Designing an antibody against an HxlR family regulator

The target is a DNA-binding transcriptional regulator of the HxlR family from Methanolobus.

Target sequence: MMKSLIDVVFMSEKRKDVLLLLQDGTKEMKVILETLNTTRQALLPQIRILEEHHLVTDSDDTYELTTIGKLIVNDMVSVLSILNVFDVDVDYWGTRNLDFIPSHLLRR

Starting antibody Fv, with its heavy chain (HC) and light chain (LC) each numbered sequentially: VH: QVQLQESGPELVKPGASVKISCKASGYTFTDYYISWVKQSNGKSLEWIGIIDPENGQTNYNQKFKGKATLTVDQASSTAYMQLNSLTSEDSAVYYCVREDVNLVAFDYWGQGTTLTVSS VL: DIVLTQSPSSIYASLGERVTLTCKASQDINRYLNWFQQKPGKSPKTLIYRASKLFDGVPSRFSGGGSGQDYSLTISSLEFEDIGIYYCLQILEDPLTFGGGTRLEIK

In silico complex, binder last:
Amino acid sequence: MMKSLIDVVFMSEKRKDVLLLLQDGTKEMKVILETLNTTRQALLPQIRILEEHHLVTDSDDTYELTTIGKLIVNDMVSVLSILNVFDVDVDYWGTRNLDFIPSHLLRR
Amino acid sequence: QVQLQESGPELVKPGASVKISCKASGYTFTDYYISWVKQSNGKSLEWIGIIDPENGQTNYNQKFKGKATLTVDQASSTAYMQLNSLTSEDSAVYYCVREDVNLVAFDYWGQGTTLTVSS
Amino acid sequence: DIVLTQSPSSIYASLGERVTLTCKASQDINRYLNWFQQKPGKSPKTLIYRASKLFDGVPSRFSGGGSGQDYSLTISSLEFEDIGIYYCLQILEDPLTFGGGTRLEIK
Repeated sequence: MMKSLIDVVFMSEKRKDVLLLLQDGTKEMKVILETLNTTRQALLPQIRILEEHHLVTDSDDTYELTTIGKLIVNDMVSVLSILNVFDVDVDYWGTRNLDFIPSHLLRR
Repeated sequence: QVQLQESGPELVKPGASVKISCKASGYTFTDYYISWVKQSNGKSLEWIGIIDPENGQTNYNQKFKGKATLTVDQASSTAYMQLNSLTSEDSAVYYCVREDVNLVAFDYWGQGTTLTVSS
Repeated sequence: DIVLTQSPSSIYASLGERVTLTCKASQDINRYLNWFQQKPGKSPKTLIYRASKLFDGVPSRFSGGGSGQDYSLTISSLEFEDIGIYYCLQILEDPLTFGGGTRLEIK
């Protein structure tokens, strides 16, 4: 049974990091391994899951986001930014009446 | 030219240890992984393990844990495999092989080291 | 462990014939498969990576294909220098595993 996209994107730190790394363009395997400080044996099974769900594809010995992958990653960055802001003190932010979040806090 | 030069053939007695070398030339040694492969009876191939020469990190086939130890010497661009507690079942040809990380492929093979364990 | 089953175990073919070898994996390996040639008395030489991509210097009569669990190597027109044993290797998961080989001989 295939995993849900929520599980694929958010249940593995390694898959999340790959998606974020590929946001700014194609990457060779060596670059991915060095940037994420991991091994081929640990990474390839995760890359396979991303390819199986059509979020990542290979081209000319490099890896890149698919169109669907780009759409998901773009919104994922926004969600992660908001989560980081609120994780600092969730009780403080959760008890405020927030009409908006100042944009400079979302750059964290 | 990329070349992996292995040490010469070994004839050893049961219970001994041997250390096979694999000297790399023609490329930047730390940019590629090195795997070791056992070929038995001139046909059957088994992966022993892999080492990253940049940091010495290894991963072994569980079947060969305790039997084989992989190391590198960056200064001499040489990979080593030590085989311990030799038995006649360890008689085989042993290859070092380079893995191109980006292609995810074994691209260049050593000439092989023949090990004969005989009482 | 992922098991690779190669067939046939031996091929006996004429010069100029089209020859196809197969490699079946026990699970989906997402095209992370190499093909090697080992000529008599020699060390292996890699022909194909990622199931279908040729290494530099490999003659264009060699081609690879397949996906999922089912892979093939084709020699479009057999030549004398193609004699040897051909192996597949899956490089997706540890332990890395090889097929049992296909021996190719000329009639």

Every complex described here is modeled, and every binding outcome is a prediction drawn from those models.

What does LC Asp94Arg do in CDR-L3, where the aspartate rests against the target's Gln41? Predicted binding is weaker, and the variant has no reliable pose. The charge reversal may put a positive group too near the target's Arg40.

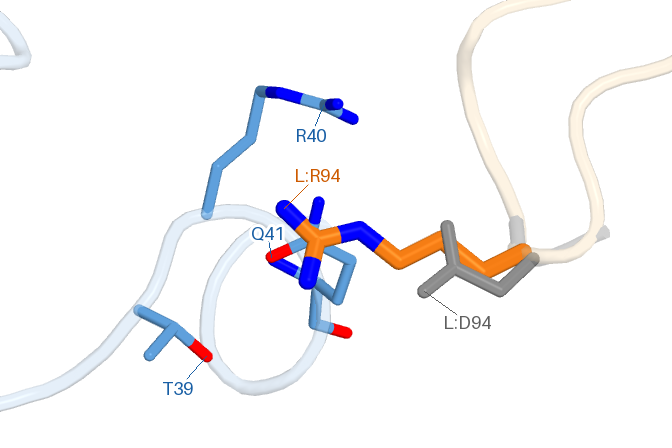
LC Asp94Arg beside target Thr39, Arg40 and Gln41, with the old side chain gray, the new one orange and the target's residues blue. Here and below, any dashes link polar atoms that lie close in one sampled model; only those that persist from model to model count as bonds in the text.

How about HC Ile50Tyr/LC Leu92Glu? The isoleucine, in CDR-H2, only grazes target Arg40, while the leucine, in CDR-L3, lies against target Leu44 and Arg48. The pair is predicted to impair binding and leaves the pose uncertain. Glutamate may sit poorly on Leu44, or tyrosine may be too bulky, but their effects cannot be separated.

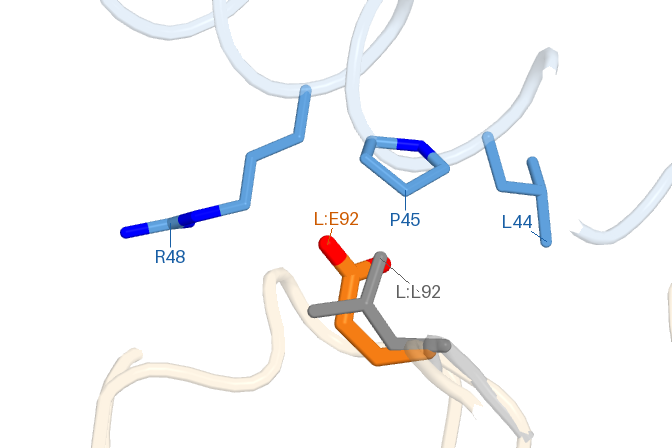
LC Leu92Glu near target Leu44, Pro45 and Arg48.

What follows from HC Val101Ile, which adds a carbon to a CDR-H3 side chain touching target Lys30? Predicted binding is stronger, and this variant becomes the current lead. Isoleucine keeps the Lys30 contact, while the backbone of LC Ile91 loses its hydrogen bond to target Arg40. The contacts alone do not explain the gain, though the larger side chain may fill the space better.

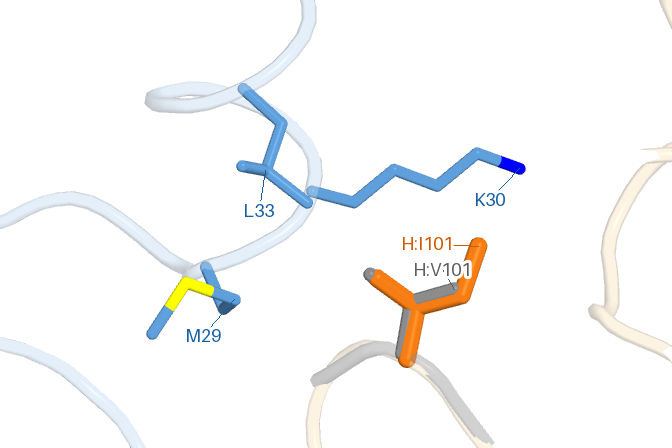
HC Val101Ile with target Met29, Lys30 and Leu33.

In CDR-L2 of the current lead, LC Lys53 forms a salt bridge with target Asp61. Can glutamine stand in, as LC Lys53Gln? Predicted binding is much weaker, with no dependable pose. Glutamine is polar but neutral, so this acidic stretch of the target probably needs a positive partner.

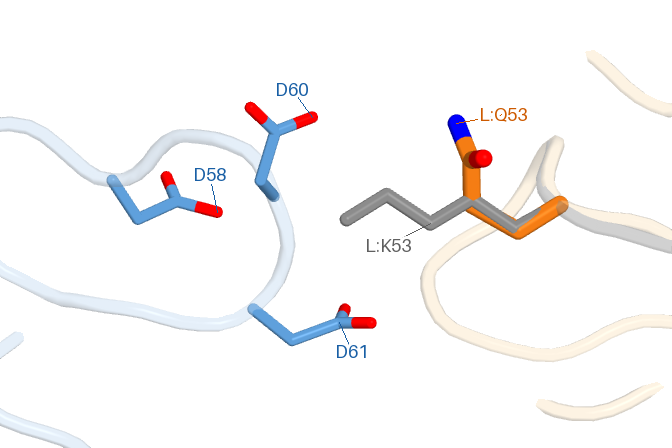
LC Lys53Gln facing target Asp58, Asp60 and Asp61.

And LC Arg31Asn, at a CDR-L1 arginine that pairs with target Asp58? The mutation is predicted to impair binding severely, and the model cannot place the antibody with confidence. Asparagine has neither the reach nor the charge of arginine, which likely costs the salt bridge.

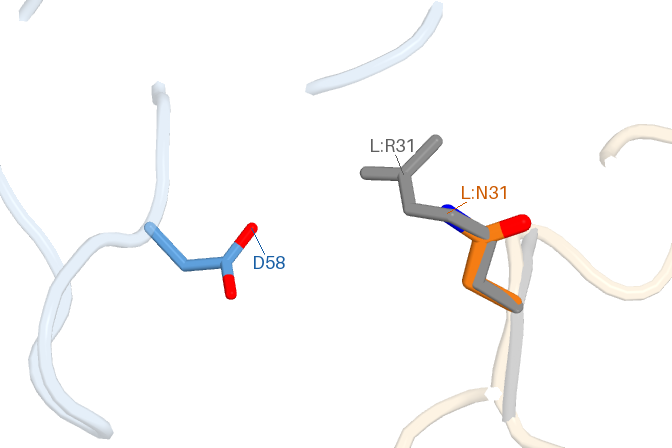
LC Arg31Asn next to target Asp58.

What happens with HC Asn59Gln/HC Val104Ser? The asparagine, in CDR-H2, contacts target Gln41, and the valine, in CDR-H3, leans on target Met29. Predicted binding is far weaker, and no convincing pose emerges. Serine may be too small to replace the valine, or the longer glutamine may crowd Gln41; either mutation could be responsible.

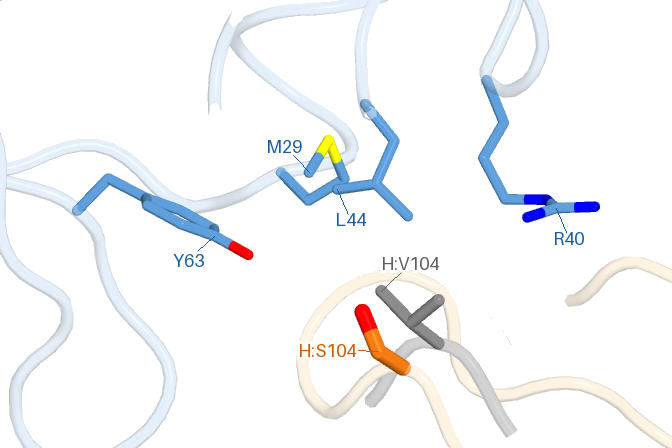
HC Val104Ser among target Met29, Arg40, Leu44 and Tyr63.

LC Tyr49 belongs to the framework, yet it lies against target Asp61 and hydrogen bonds to it. What does LC Tyr49Pro bring? Weaker predicted binding, along with an uncertain pose. Proline lacks both the ring and the hydroxyl that meet Asp61, which probably accounts for the loss.

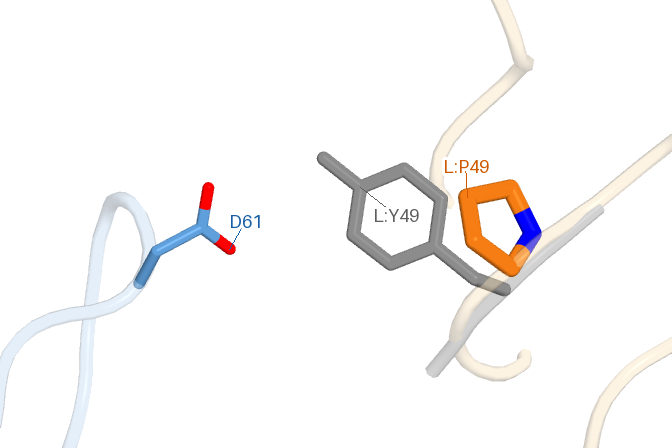
LC Tyr49Pro near target Asp61.

HC Ile101 sits against target Lys30, so how does an opposite charge fare there, in HC Ile101Asp? It is predicted to impair binding greatly, and the pose is unreliable. An acid might seem a natural partner for lysine, but the results with valine, isoleucine and aspartate suggest a nonpolar site, formed by the lysine's hydrocarbon stem and nearby Met29 and Leu33.

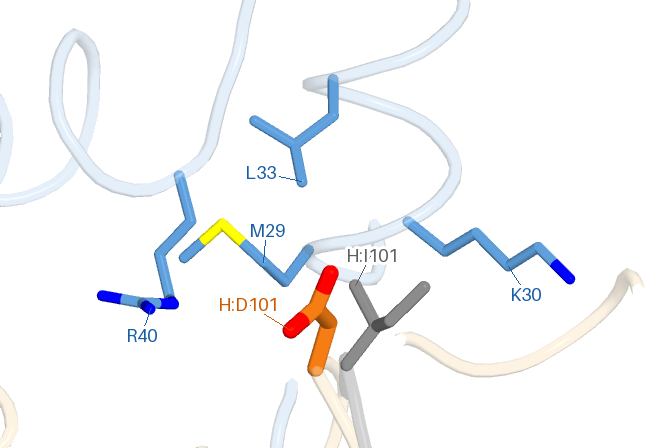
HC Ile101Asp with target Met29, Lys30, Leu33 and Arg40.

What of HC Asn102Gln? This CDR-H3 asparagine touches target Glu28 and hydrogen bonds both to it and to the backbone of target Met29 and Lys30. Predicted binding is much weaker, without a trustworthy pose. The amide survives, but an extra methylene probably carries it out of register with backbone partners that have little freedom to follow.

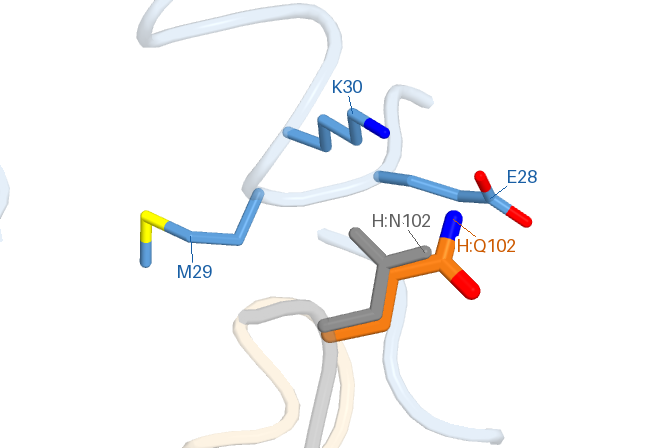
HC Asn102Gln beside target Glu28, Met29 and Lys30.

Back at the framework tyrosine that contacts and hydrogen bonds to target Asp61, what does LC Tyr49Leu do? Predicted binding becomes far weaker, and the placement is again doubtful. Leucine offers bulk but no hydrogen bond donor. Taken with the proline result, this suggests that a purely nonpolar side chain is a poor partner for Asp61.

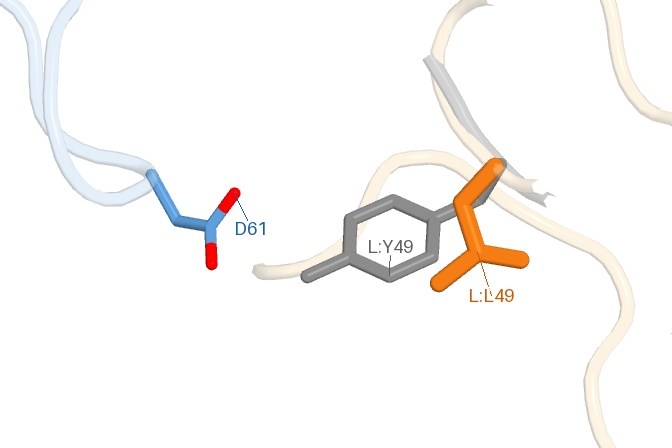
LC Tyr49Leu near target Asp61.

How does LC Leu92Met fare, replacing the leucine that lies on target Leu44 and Arg48? It is predicted to improve binding and is carried forward with HC Val101Ile as the current lead. Methionine keeps those contacts and also reaches target Pro45, while LC Asp28 now touches Arg48 and forms a salt bridge with it. A longer, flexible, nonpolar side chain seems to follow this helix surface more closely.

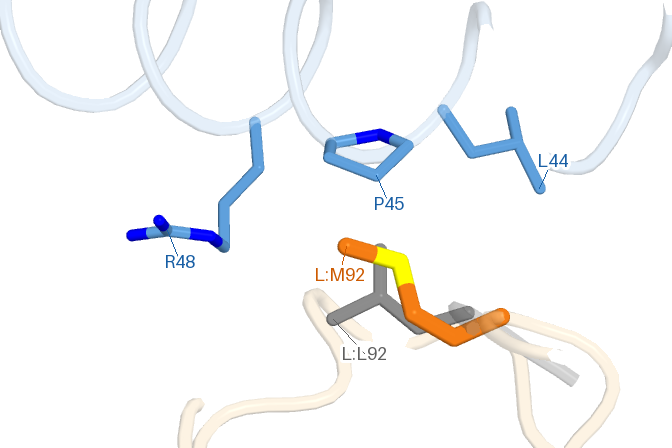
LC Leu92Met against target Leu44, Pro45 and Arg48.

What about LC Asn30Glu/LC Asp94Ala? The asparagine, in CDR-L1, contacts target Arg48 and hydrogen bonds to target Glu51, and the aspartate meets target Gln41. Together the mutations are predicted to impair binding sharply, and no clear pose is found. The new glutamate may repel Glu51, and alanine removes a negative charge near target Arg40, but neither can be singled out.

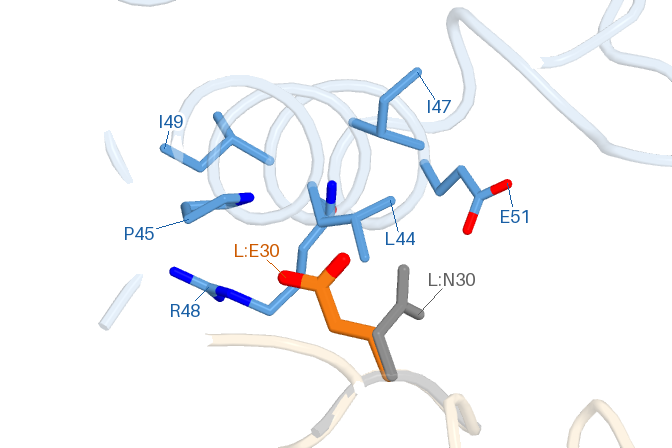
LC Asn30Glu near target Leu44, Pro45, Arg48 and Glu51.

What comes of HC Val104Asn/HC Phe106Leu, both in CDR-H3? The valine touches target Met29, while the phenylalanine has no lasting contact with the target. Predicted binding is stronger, and both mutations join the current lead. The pose shifts, and HC Asn104 hydrogen bonds to target Arg48 and Tyr63. HC Tyr33 and HC Ile50 settle against target Arg40, and HC Gln57 against target Thr39, while LC Asp28 and LC Asn30 lose their contacts with Arg48. HC Leu106 still has no steady partner on the target. The new hydrogen bonds are a plausible reason for the gain, but the leucine could also help by reshaping the loop's base, so the credit belongs to the pair.

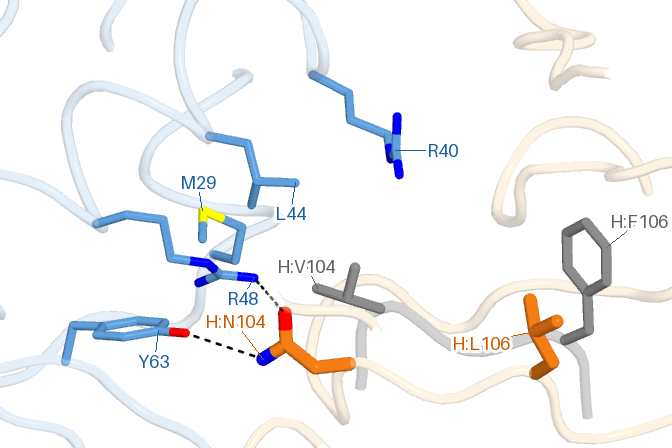
HC Val104Asn/HC Phe106Leu with target Met29, Arg40, Leu44, Arg48 and Tyr63.

HC Tyr33, in CDR-H1, now lies against target Arg40. What if it loses only its hydroxyl, in HC Tyr33Phe? Predicted binding is much weaker, and the pose cannot be trusted. Phenylalanine keeps the ring, so the known contact does not explain so large a loss. The hydroxyl may help hold the neighboring loops in place.

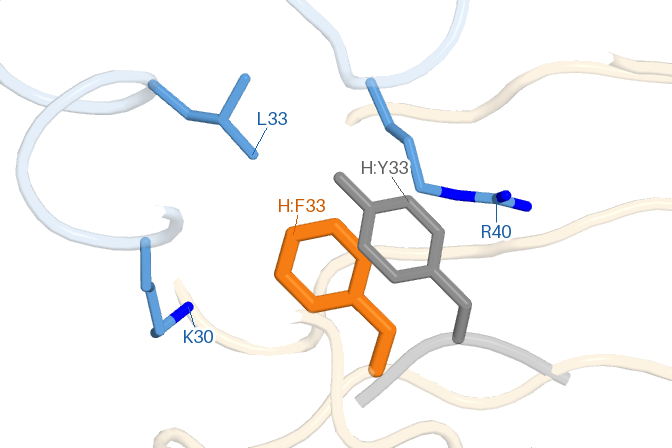
HC Tyr33Phe near target Lys30, Leu33 and Arg40.

How does a shorter side chain do in HC Asn102Ser, at the asparagine that hydrogen bonds to target Glu28 and the backbone of Met29 and Lys30? It is predicted to impair binding heavily, leaving no well-defined pose. A lone hydroxyl probably cannot reproduce that network. Since glutamine also fares badly, both the amide and its reach appear to matter.

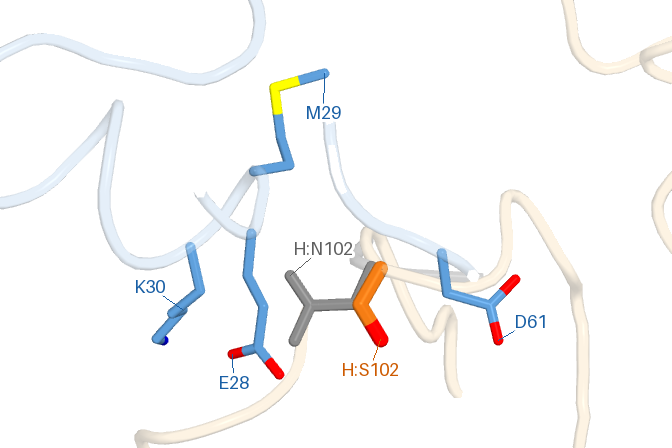
HC Asn102Ser beside target Glu28, Met29, Lys30 and Asp61.

And what does LC Arg50Pro do in CDR-L2, where the arginine forms a salt bridge with target Asp58? Predicted binding is far weaker, and the antibody's position is uncertain. Proline removes the charge and may also distort the loop that carries LC Lys53.

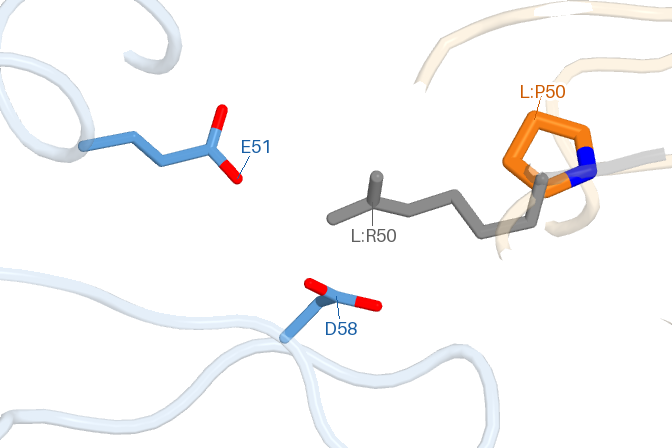
LC Arg50Pro near target Glu51 and Asp58.

The best design overall is therefore HC Val101Ile/HC Val104Asn/HC Phe106Leu/LC Leu92Met. Its predicted binding is far stronger than that of the starting antibody, and its interface is modeled with moderate confidence.

Final sequence: VH: QVQLQESGPELVKPGASVKISCKASGYTFTDYYISWVKQSNGKSLEWIGIIDPENGQTNYNQKFKGKATLTVDQASSTAYMQLNSLTSEDSAVYYCVREDINLNALDYWGQGTTLTVSS VL: DIVLTQSPSSIYASLGERVTLTCKASQDINRYLNWFQQKPGKSPKTLIYRASKLFDGVPSRFSGGGSGQDYSLTISSLEFEDIGIYYCLQIMEDPLTFGGGTRLEIK

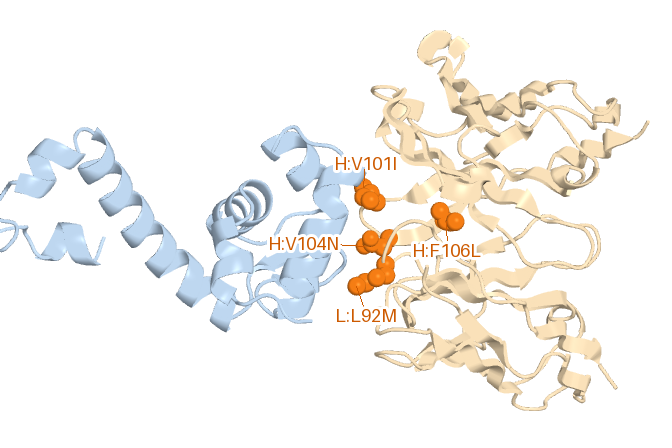
The whole final complex, with the target pale blue, the binder pale orange and the side chains that differ from the start as orange spheres.

So what does this target want from a binder? At its helices, the predictions favor nonpolar side chains of the right size. HC Ile101 ends up against target Met29, Lys30, Leu33, Arg40 and Leu44, and LC Met92 lies along target Arg48. Close by, they favor precisely placed polar groups: asparagine at HC 102 for target Glu28 and the adjoining backbone, and, in company with HC Leu106, asparagine at HC 104 for target Arg48 and Tyr63. LC Tyr32 also hydrogen bonds to those residues and to target Glu51, though it was never varied.

Around the charged residues, the predictions favor opposite charges and tyrosines. Target Asp58, on a strand, pairs with LC Arg31 and LC Arg50, while Asp61, in a loop, takes LC Lys53 and a hydrogen bond from LC Tyr49. Target Arg40 is met by HC Tyr33 and by salt bridges from HC Glu99 and LC Asp94.

The predictions argue against removing the positive charges that face the target's aspartates, reversing the charge at LC 94, putting an acid at HC 101, or changing the length of HC Asn102. They also argue against nonpolar replacements for HC Tyr33 and LC Tyr49, even one as close as phenylalanine at HC 33.